# A nanobody against a bacterial DUF4258 protein

The target is a bacterial protein containing a DUF4258 domain, and the sequence used here may represent just one domain of it.

Target sequence: MAVRFHPHAQERMSERGATEDEVKATVQQGEQFAAKFGRTGFRRNFALDGEWRGRHYKTKQVEAYAAQEGTDWLVITVITRFF

The binder is a nanobody of 126 residues, numbered sequentially along the chain like the target.

Starting nanobody: QVQLVESGGGLVQAGGSLRLSCAASGRTFSIKEYGWFRQAPGKEREIVGAINLKIDLIYYADSVRGRVTISRDYAQNTVYLQMNSLKPEDTAVYYCAADERDPDSEDEEPYGDLYWGQGTQVTVSS

Predicted starting complex, target first:
Amino acid sequence: MAVRFHPHAQERMSERGATEDEVKATVQQGEQFAAKFGRTGFRRNFALDGEWRGRHYKTKQVEAYAAQEGTDWLVITVITRFF
Amino acid sequence: QVQLVESGGGLVQAGGSLRLSCAASGRTFSIKEYGWFRQAPGKEREIVGAINLKIDLIYYADSVRGRVTISRDYAQNTVYLQMNSLKPEDTAVYYCAADERDPDSEDEEPYGDLYWGQGTQVTVSS
């Protein structure tokens, strides 16, 4: 299973503070759920205990939305939440 | 509002081809993504393929990959589904769907309201 990134997802990862490793882990090990237009969503929490944009948070949640390509995934976009 | 009208369905022999059309009208400039879905009797509606206009992405379900192509006519606000090498298992009602939501919005719902067409029947004889 390979995880590929659409350029749009790479932009969002940079903007939203998600690393490639975090997104790959989210796709490989995260909670899977159905998303619009036959895409699949993946969600995983990561221990952060650190700062994001000048504020301290304990947890970073990563959501990845991907289109299936055989046994592989193309990540189209990423959403993060900090709490 | 957006209205979608599918056409081009019909009866075809296995191995044959059909081109489905989805004509969009209304506030079509607001549409970010079009999709083709199908529903066979007694089964759940499933994705066939989609075209995302904002990130320039086309993708297809594995069950049809290599046999279908999605294309668009900007002048006529029409999205096409070209289906080749048709099999009896492709028999279904085919639906066009459209989404106005930006896929990169943080507050976008995964299951938001979509615009749907009425559907067009495709029947593939063995």

The target's site spans a helical part bearing His8, Arg12 and Arg16, strands bearing Lys36, Arg39, Tyr65, Ile76 and Thr77, and loops bearing His6 and Phe37. The nanobody meets it with its framework and all three complementarity-determining regions (CDRs). All structures and binding effects described here are computed, not measured.

Each trial makes substitutions in the running best, initially the starting nanobody, and is compared with it.

## 1. Position 104

Changing aspartate 104 to asparagine in CDR3 makes predicted binding weaker. The aspartate lies against target His8 and Arg12, with a salt bridge to Arg12 and a backbone hydrogen bond to Arg16. Asparagine, similar in shape but neutral, holds no steady contact.

The pose shifts: binder Glu108 takes up the two arginines, while binder Tyr59 loses its hydrogen bonds. The missing charge is the likely cause.

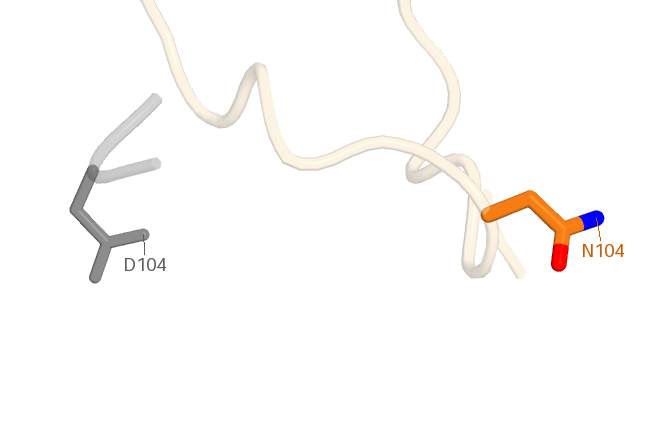
Aspartate 104 to asparagine, with the old binder overlaid on the new pose, the old side chain gray and the new one orange; target residues, blue in these close-ups, are too distant to appear. Dashes in these pictures mark polar contacts in a single prediction; the text follows the consensus of the predictions, so the two can differ.

## 2. Positions 34, 57 and 104

Together, tyrosine 34 to arginine, leucine 57 to phenylalanine and aspartate 104 to proline are expected to hurt. CDR1 position 34 only grazes target Phe37 either way. In CDR2, Phe57 keeps the leucine's contact with target Ile76 but exchanges His6 for Leu74.

Pro104 gives up the arginines to rest on target Tyr65, Thr77 and Ile79, and binder Tyr59 again loses its hydrogen bonds. The lost salt bridge may contribute, but the three effects cannot be separated.

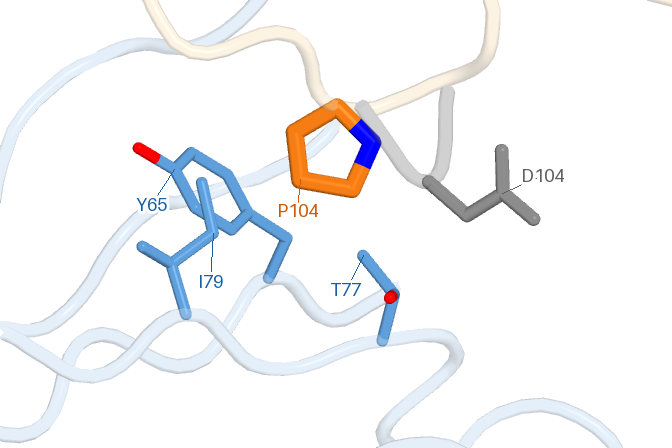
Aspartate 104 to proline beside target Tyr65, Thr77 and Ile79, with the old binder overlaid on the new pose.

## 3. Position 35

With glycine 35 to aspartate in CDR1, predicted binding is far weaker. The glycine sits just within reach of target Phe37, a ring surrounded by binder Glu33, Phe37, Ile47, Asp99 and Leu114. The variant cannot be placed reliably on the target. A side chain here probably takes up room that the ring needs.

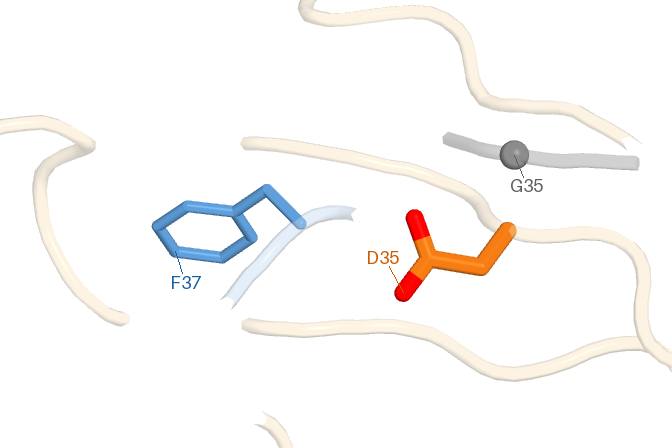
Glycine 35 to aspartate near target Phe37.

## 4. Position 104

The aspartate 104 to valine variant is expected to be a weaker binder. Valine leaves target His8, Arg12 and Arg16, settling against Arg39, Ile76 and Thr77 with a backbone hydrogen bond to Thr77. Binder Leu114 gains target Lys36, while binder Leu57 loses target His6. The new packing apparently cannot replace the charge pairing.

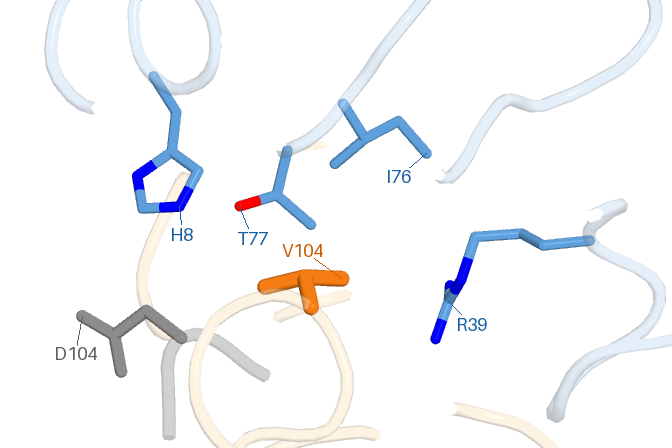
Aspartate 104 to valine among target His8, Arg39, Ile76 and Thr77, with the old binder overlaid on the new pose.

## 5. Position 106

Shortening glutamate 106 to aspartate in CDR3 leaves predicted binding about the same. The glutamate only brushes target Arg16 and Ile79. The aspartate forms a salt bridge with target Arg81 but also approaches the negative Glu63, so attraction and repulsion may cancel. The running best stays as it is.

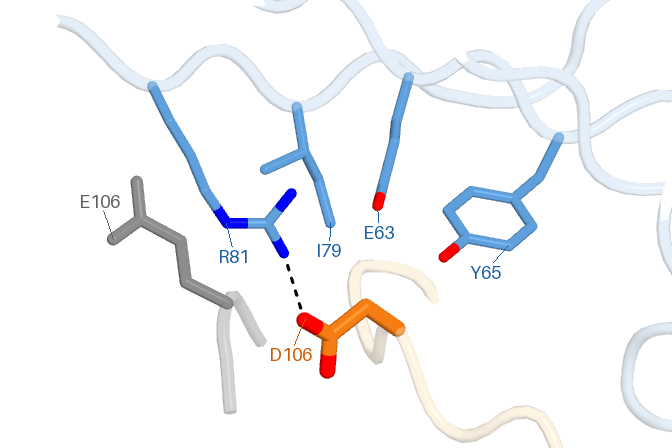
Glutamate 106 to aspartate near target Glu63, Tyr65, Ile79 and Arg81, with the old binder overlaid on the new pose.

## 6. Position 104

Aspartate 104 to glutamate is expected to make little difference. The longer acid keeps the packing and salt bridge with target Arg12, and trades the backbone hydrogen bond to Arg16 for a hydrogen bond to His8. Beside the asparagine and valine results, this suggests that charge matters more than exact length. Aspartate stays.

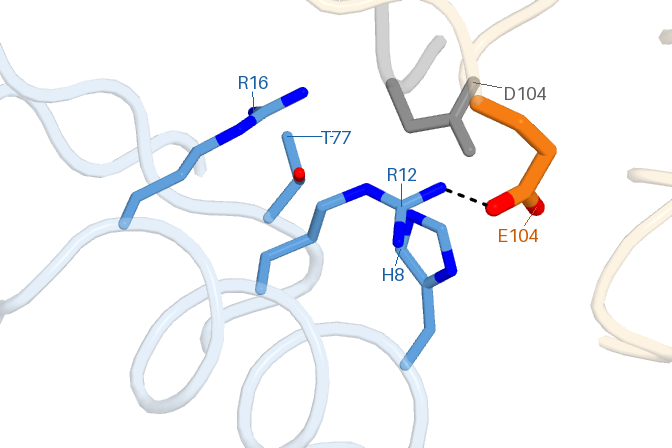
Aspartate 104 to glutamate with target His8, Arg12, Arg16 and Thr77.

## 7. Position 59

Predicted binding is weaker after tyrosine 59 to proline in CDR2. The tyrosine lies against target Arg39 and Ala67, hydrogen bonding to Arg39 and the backbone of Phe37. Proline retains only a faint touch on Ala67, and binder Arg65 loses its hydrogen bond to the target Gln68 backbone. Lost contacts and proline's restricted backbone could both be responsible.

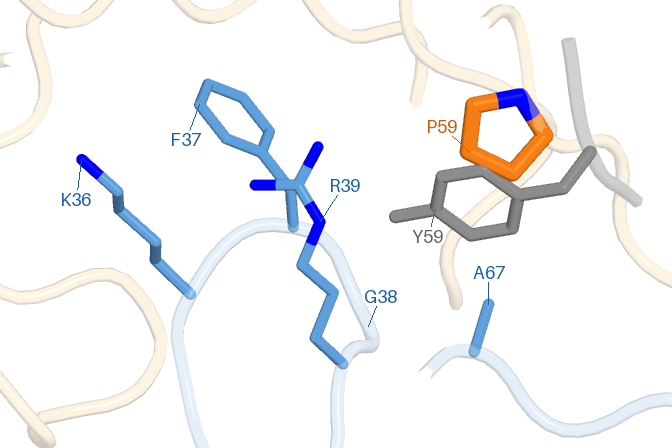
Tyrosine 59 to proline near target Phe37, Arg39 and Ala67.

## 8. Position 59

For tyrosine 59 to phenylalanine, predicted binding is essentially unchanged. Removing the hydroxyl ends the hydrogen bonds and the packing on target Arg39, but the ring still rests on Ala67. Those bonds therefore seem dispensable, and proline's cost more likely reflects the missing ring or a disturbed backbone. Tyrosine is retained.

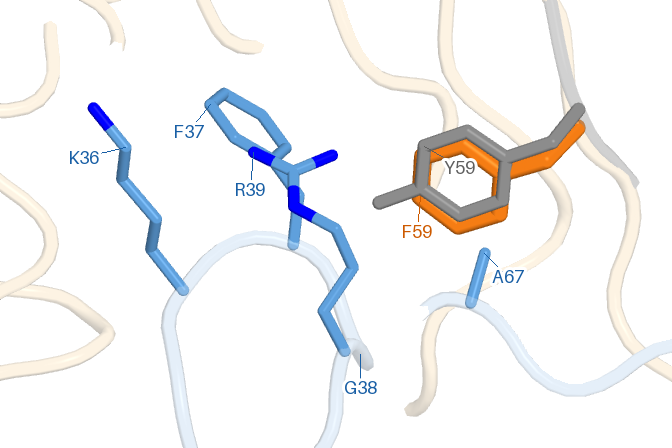
Tyrosine 59 to phenylalanine near target Phe37, Arg39 and Ala67.

## 9. Position 35

Glycine 35 to glutamine is expected to hurt greatly. Where glycine allows a close approach to target Phe37, glutamine yields no dependable model of the complex. Since it is neutral, charge alone is unlikely to explain the earlier aspartate result.

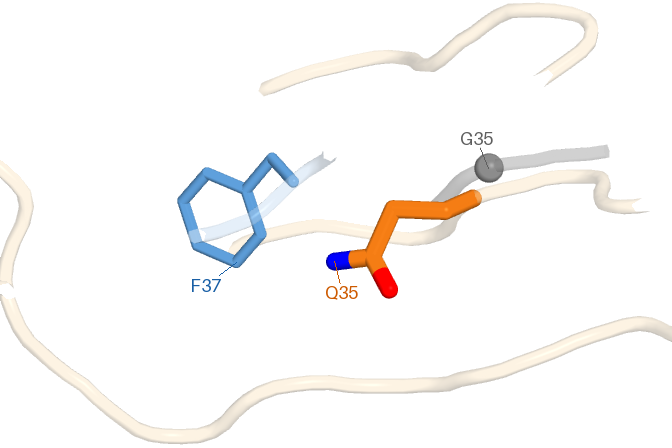
Glycine 35 to glutamine near target Phe37.

## 10. Position 35

Replacing glycine 35 with leucine gives what is expected to be a much weaker binder. Leucine often suits an aromatic neighbor such as target Phe37, yet again no trustworthy pose emerges. Charged, polar and hydrophobic side chains all fare alike, which points to a lack of space.

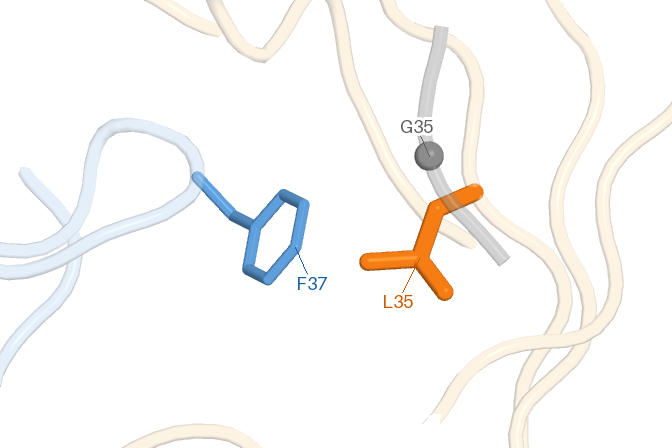
Glycine 35 to leucine near target Phe37.

## 11. Positions 105, 106 and 109

Serine 105 to aspartate, glutamate 106 to glutamine and glutamate 109 to asparagine, all in CDR3, make predicted binding stronger. Beforehand, these positions touch the target lightly or not at all. Now Asp105 makes a backbone hydrogen bond to target Lys36, Gln106 lies against Tyr65, and Asn109 skims Lys36, although binder Tyr59 stops packing on target Arg39.

The loop appears better seated, but no single substitution can be credited. All three enter the running best.

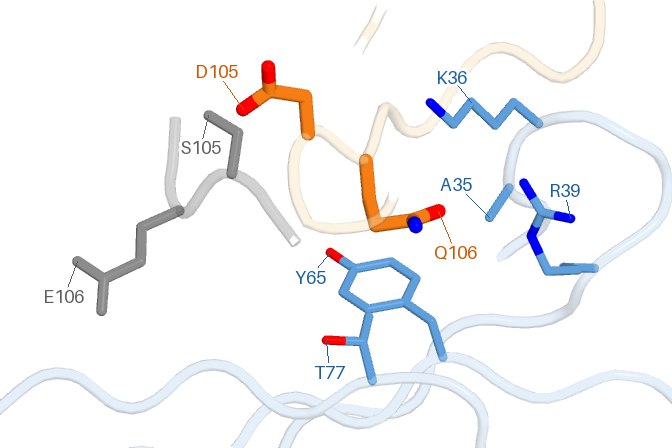
Glutamate 106 to glutamine and serine 105 to aspartate near target Lys36, Tyr65 and Thr77, with the old binder overlaid on the new pose.

## 12. Position 111

Tyrosine 111 to asparagine in CDR3 is expected to help. The tyrosine has no lasting target contact, whereas the asparagine hydrogen bonds to the backbone of target Phe37. Binder Tyr59 also regains its packing on target Arg39. A compact amide plausibly fits beside this backbone better than a bulky ring, and Asn111 is carried forward.

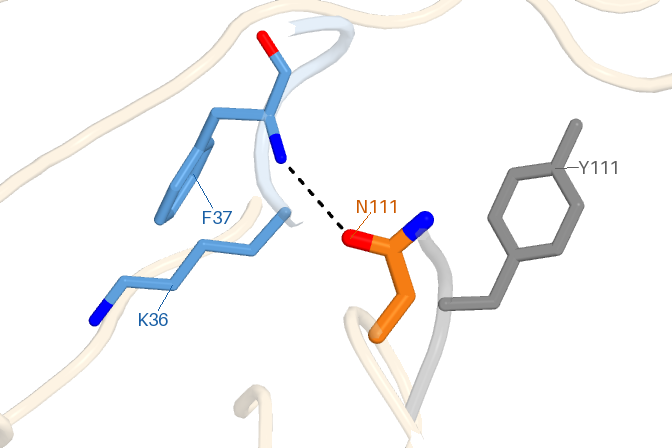
Tyrosine 111 to asparagine beside target Lys36 and Phe37.

## 13. Positions 35, 104 and 114

Predicted binding is much weaker when glycine 35 to tyrosine, aspartate 104 to leucine and leucine 114 to isoleucine are combined. In the running best, Asp104 forms salt bridges with target Arg12 and Arg16 and hydrogen bonds with His8 and Thr77, while Leu114 in CDR3 rests on target Phe37.

The variant has no reliable pose. Filling position 35 could suffice, given the earlier trials, so little is learned about Ile114.

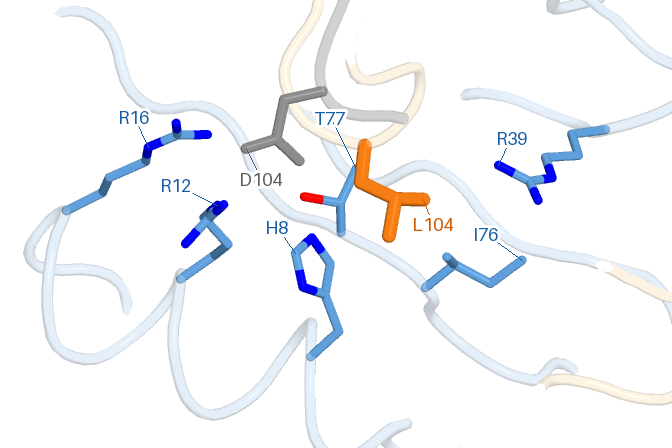
Aspartate 104 to leucine near target His8, Arg12, Arg16 and Thr77.

## 14. Positions 35, 55 and 57

A variant with glycine 35 to glutamate, isoleucine 55 to valine and leucine 57 to isoleucine is expected to be a far weaker binder. In CDR2, the original Ile55 lies against target His6 and His8, and Leu57 against His6 and Ile76. The complex becomes too uncertain to read contacts from. Losing Gly35 is the leading suspect, which leaves the conservative CDR2 substitutions unjudged.

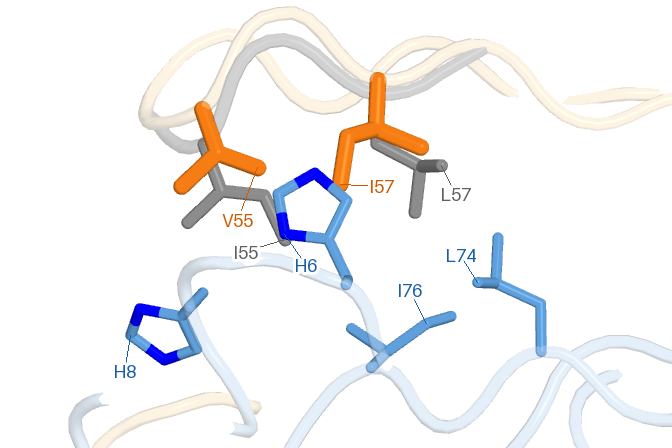
Leucine 57 to isoleucine and isoleucine 55 to valine near target His6, His8, Leu74 and Ile76, with the variant overlaid on the earlier pose.

## 15. Position 103

With proline 103 to valine in CDR3, predicted binding is stronger. Proline makes only glancing contact with target His8, Lys36 and Thr77. Valine packs against His8, and binder Asp56 gains a backbone hydrogen bond to target His6. The branched side chain and freer backbone may let the loop settle closer. Val103 joins the running best.

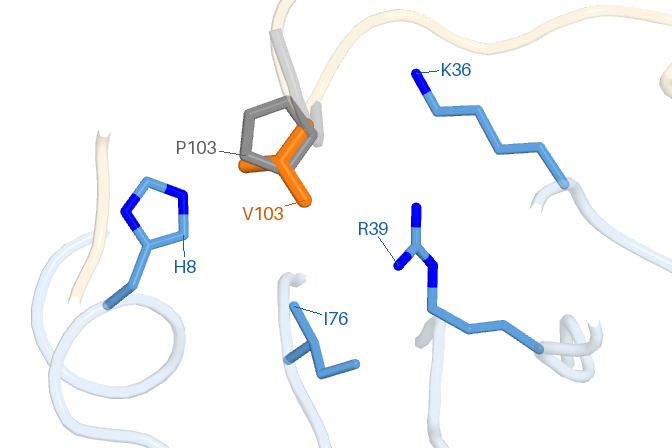
Proline 103 to valine near target His8, Lys36, Arg39 and Ile76.

## 16. Position 104

On its own, aspartate 104 to leucine is expected to hurt. Leucine still touches target His8 and Thr77 but cannot reproduce the aspartate's hydrogen bonds to them or its salt bridges with Arg12 and Arg16.

Binder Val103 also loses target His8, and binder Asp56 and Asp102 lose backbone hydrogen bonds to target His6 and Lys36, respectively. The acid seems to help hold neighboring contacts in place.

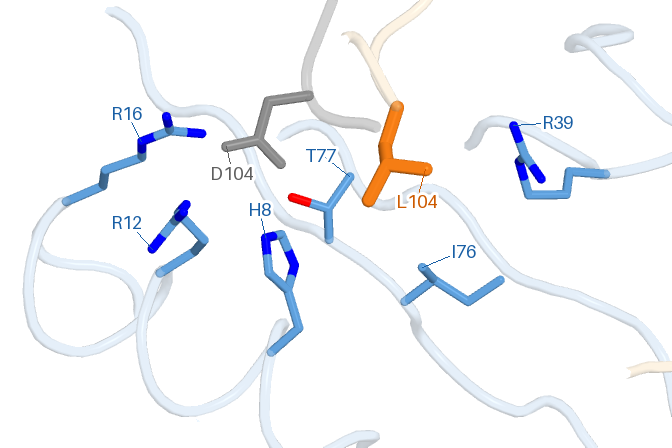
Aspartate 104 to leucine with target His8, Arg12, Arg16 and Thr77.

## 17. Position 55

Isoleucine 55 to asparagine makes predicted binding far weaker. Packing against target His6 and His8 gives way to a hydrogen bond with His8. Binder Asp56, Tyr59 and Arg65 lose hydrogen bonds to target His6, Arg39 and Gln68, respectively, though Arg65 gains contact with target Glu69. Nonpolar cover over the histidine rings appears to be worth more than the new polar bond.

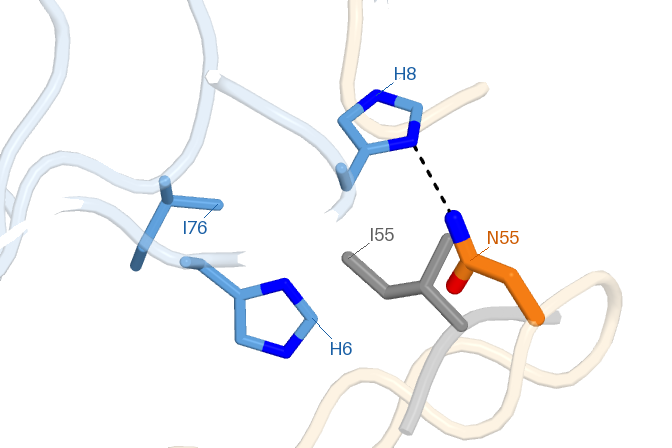
Isoleucine 55 to asparagine near target His6, His8 and Ile76.

## 18. Positions 33, 97 and 104

Glutamate 33 to isoleucine, alanine 97 to tryptophan and aspartate 104 to glutamate are together expected to hurt severely. In the running best, Glu33 in CDR1 rests on target Phe37 and forms a salt bridge with Arg39, while Ala97 in CDR3 just reaches the same ring.

No credible pose is found. Glu104 was tolerated in the starting design, so the lost Glu33 salt bridge or crowding by tryptophan is more suspect, though neither is tested alone.

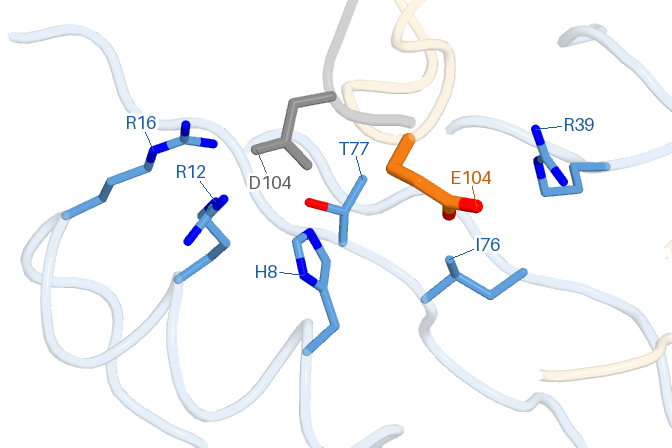
Aspartate 104 to glutamate near target His8, Arg12, Arg16 and Thr77, with the variant overlaid on the earlier pose.

## The final design

The overall best is the design from trial 15, carrying Val103, Asp105, Gln106, Asn109 and Asn111, all in CDR3. Its interface is modelled with confidence, and its predicted binding is far stronger than that of the starting nanobody.

Final sequence: QVQLVESGGGLVQAGGSLRLSCAASGRTFSIKEYGWFRQAPGKEREIVGAINLKIDLIYYADSVRGRVTISRDYAQNTVYLQMNSLKPEDTAVYYCAADERDVDDQDENPNGDLYWGQGTQVTVSS

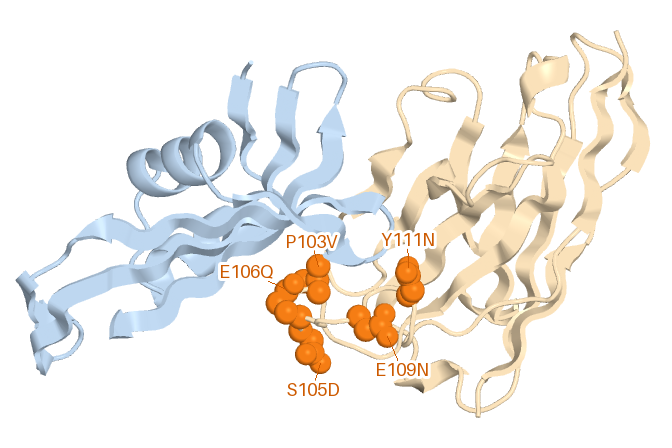
The whole final complex, with the target pale blue, the binder pale orange and side chains that differ from the start as orange spheres.

## What this target wants from a binder

The predictions favor open space for target Phe37. That means glycine at binder position 35, with binder Glu33, Phe37, Ile47, Ala50, Asp99 and Leu114 around the ring. Glu33 and Asp99 also pair with target Arg39 and Lys36, respectively, although none of these surrounding residues is tested individually.

At the target's helical part, they favor an acid at binder position 104 facing Arg12 and Arg16, and nonpolar Ile55 and Val103 against the histidines. Binder position 59 does well with an aromatic ring on target Ala67, with or without a hydroxyl.

Further along CDR3, Asp105, Gln106 and Asn109 are favored as a group. Asn111 is favored too, although its hydrogen bond is not among the final model's steady contacts.

The predictions argue against adding a side chain at binder position 35, removing the charge at 104, placing asparagine at 55 or putting proline at 59. New contacts are not expected to compensate when they cost these features.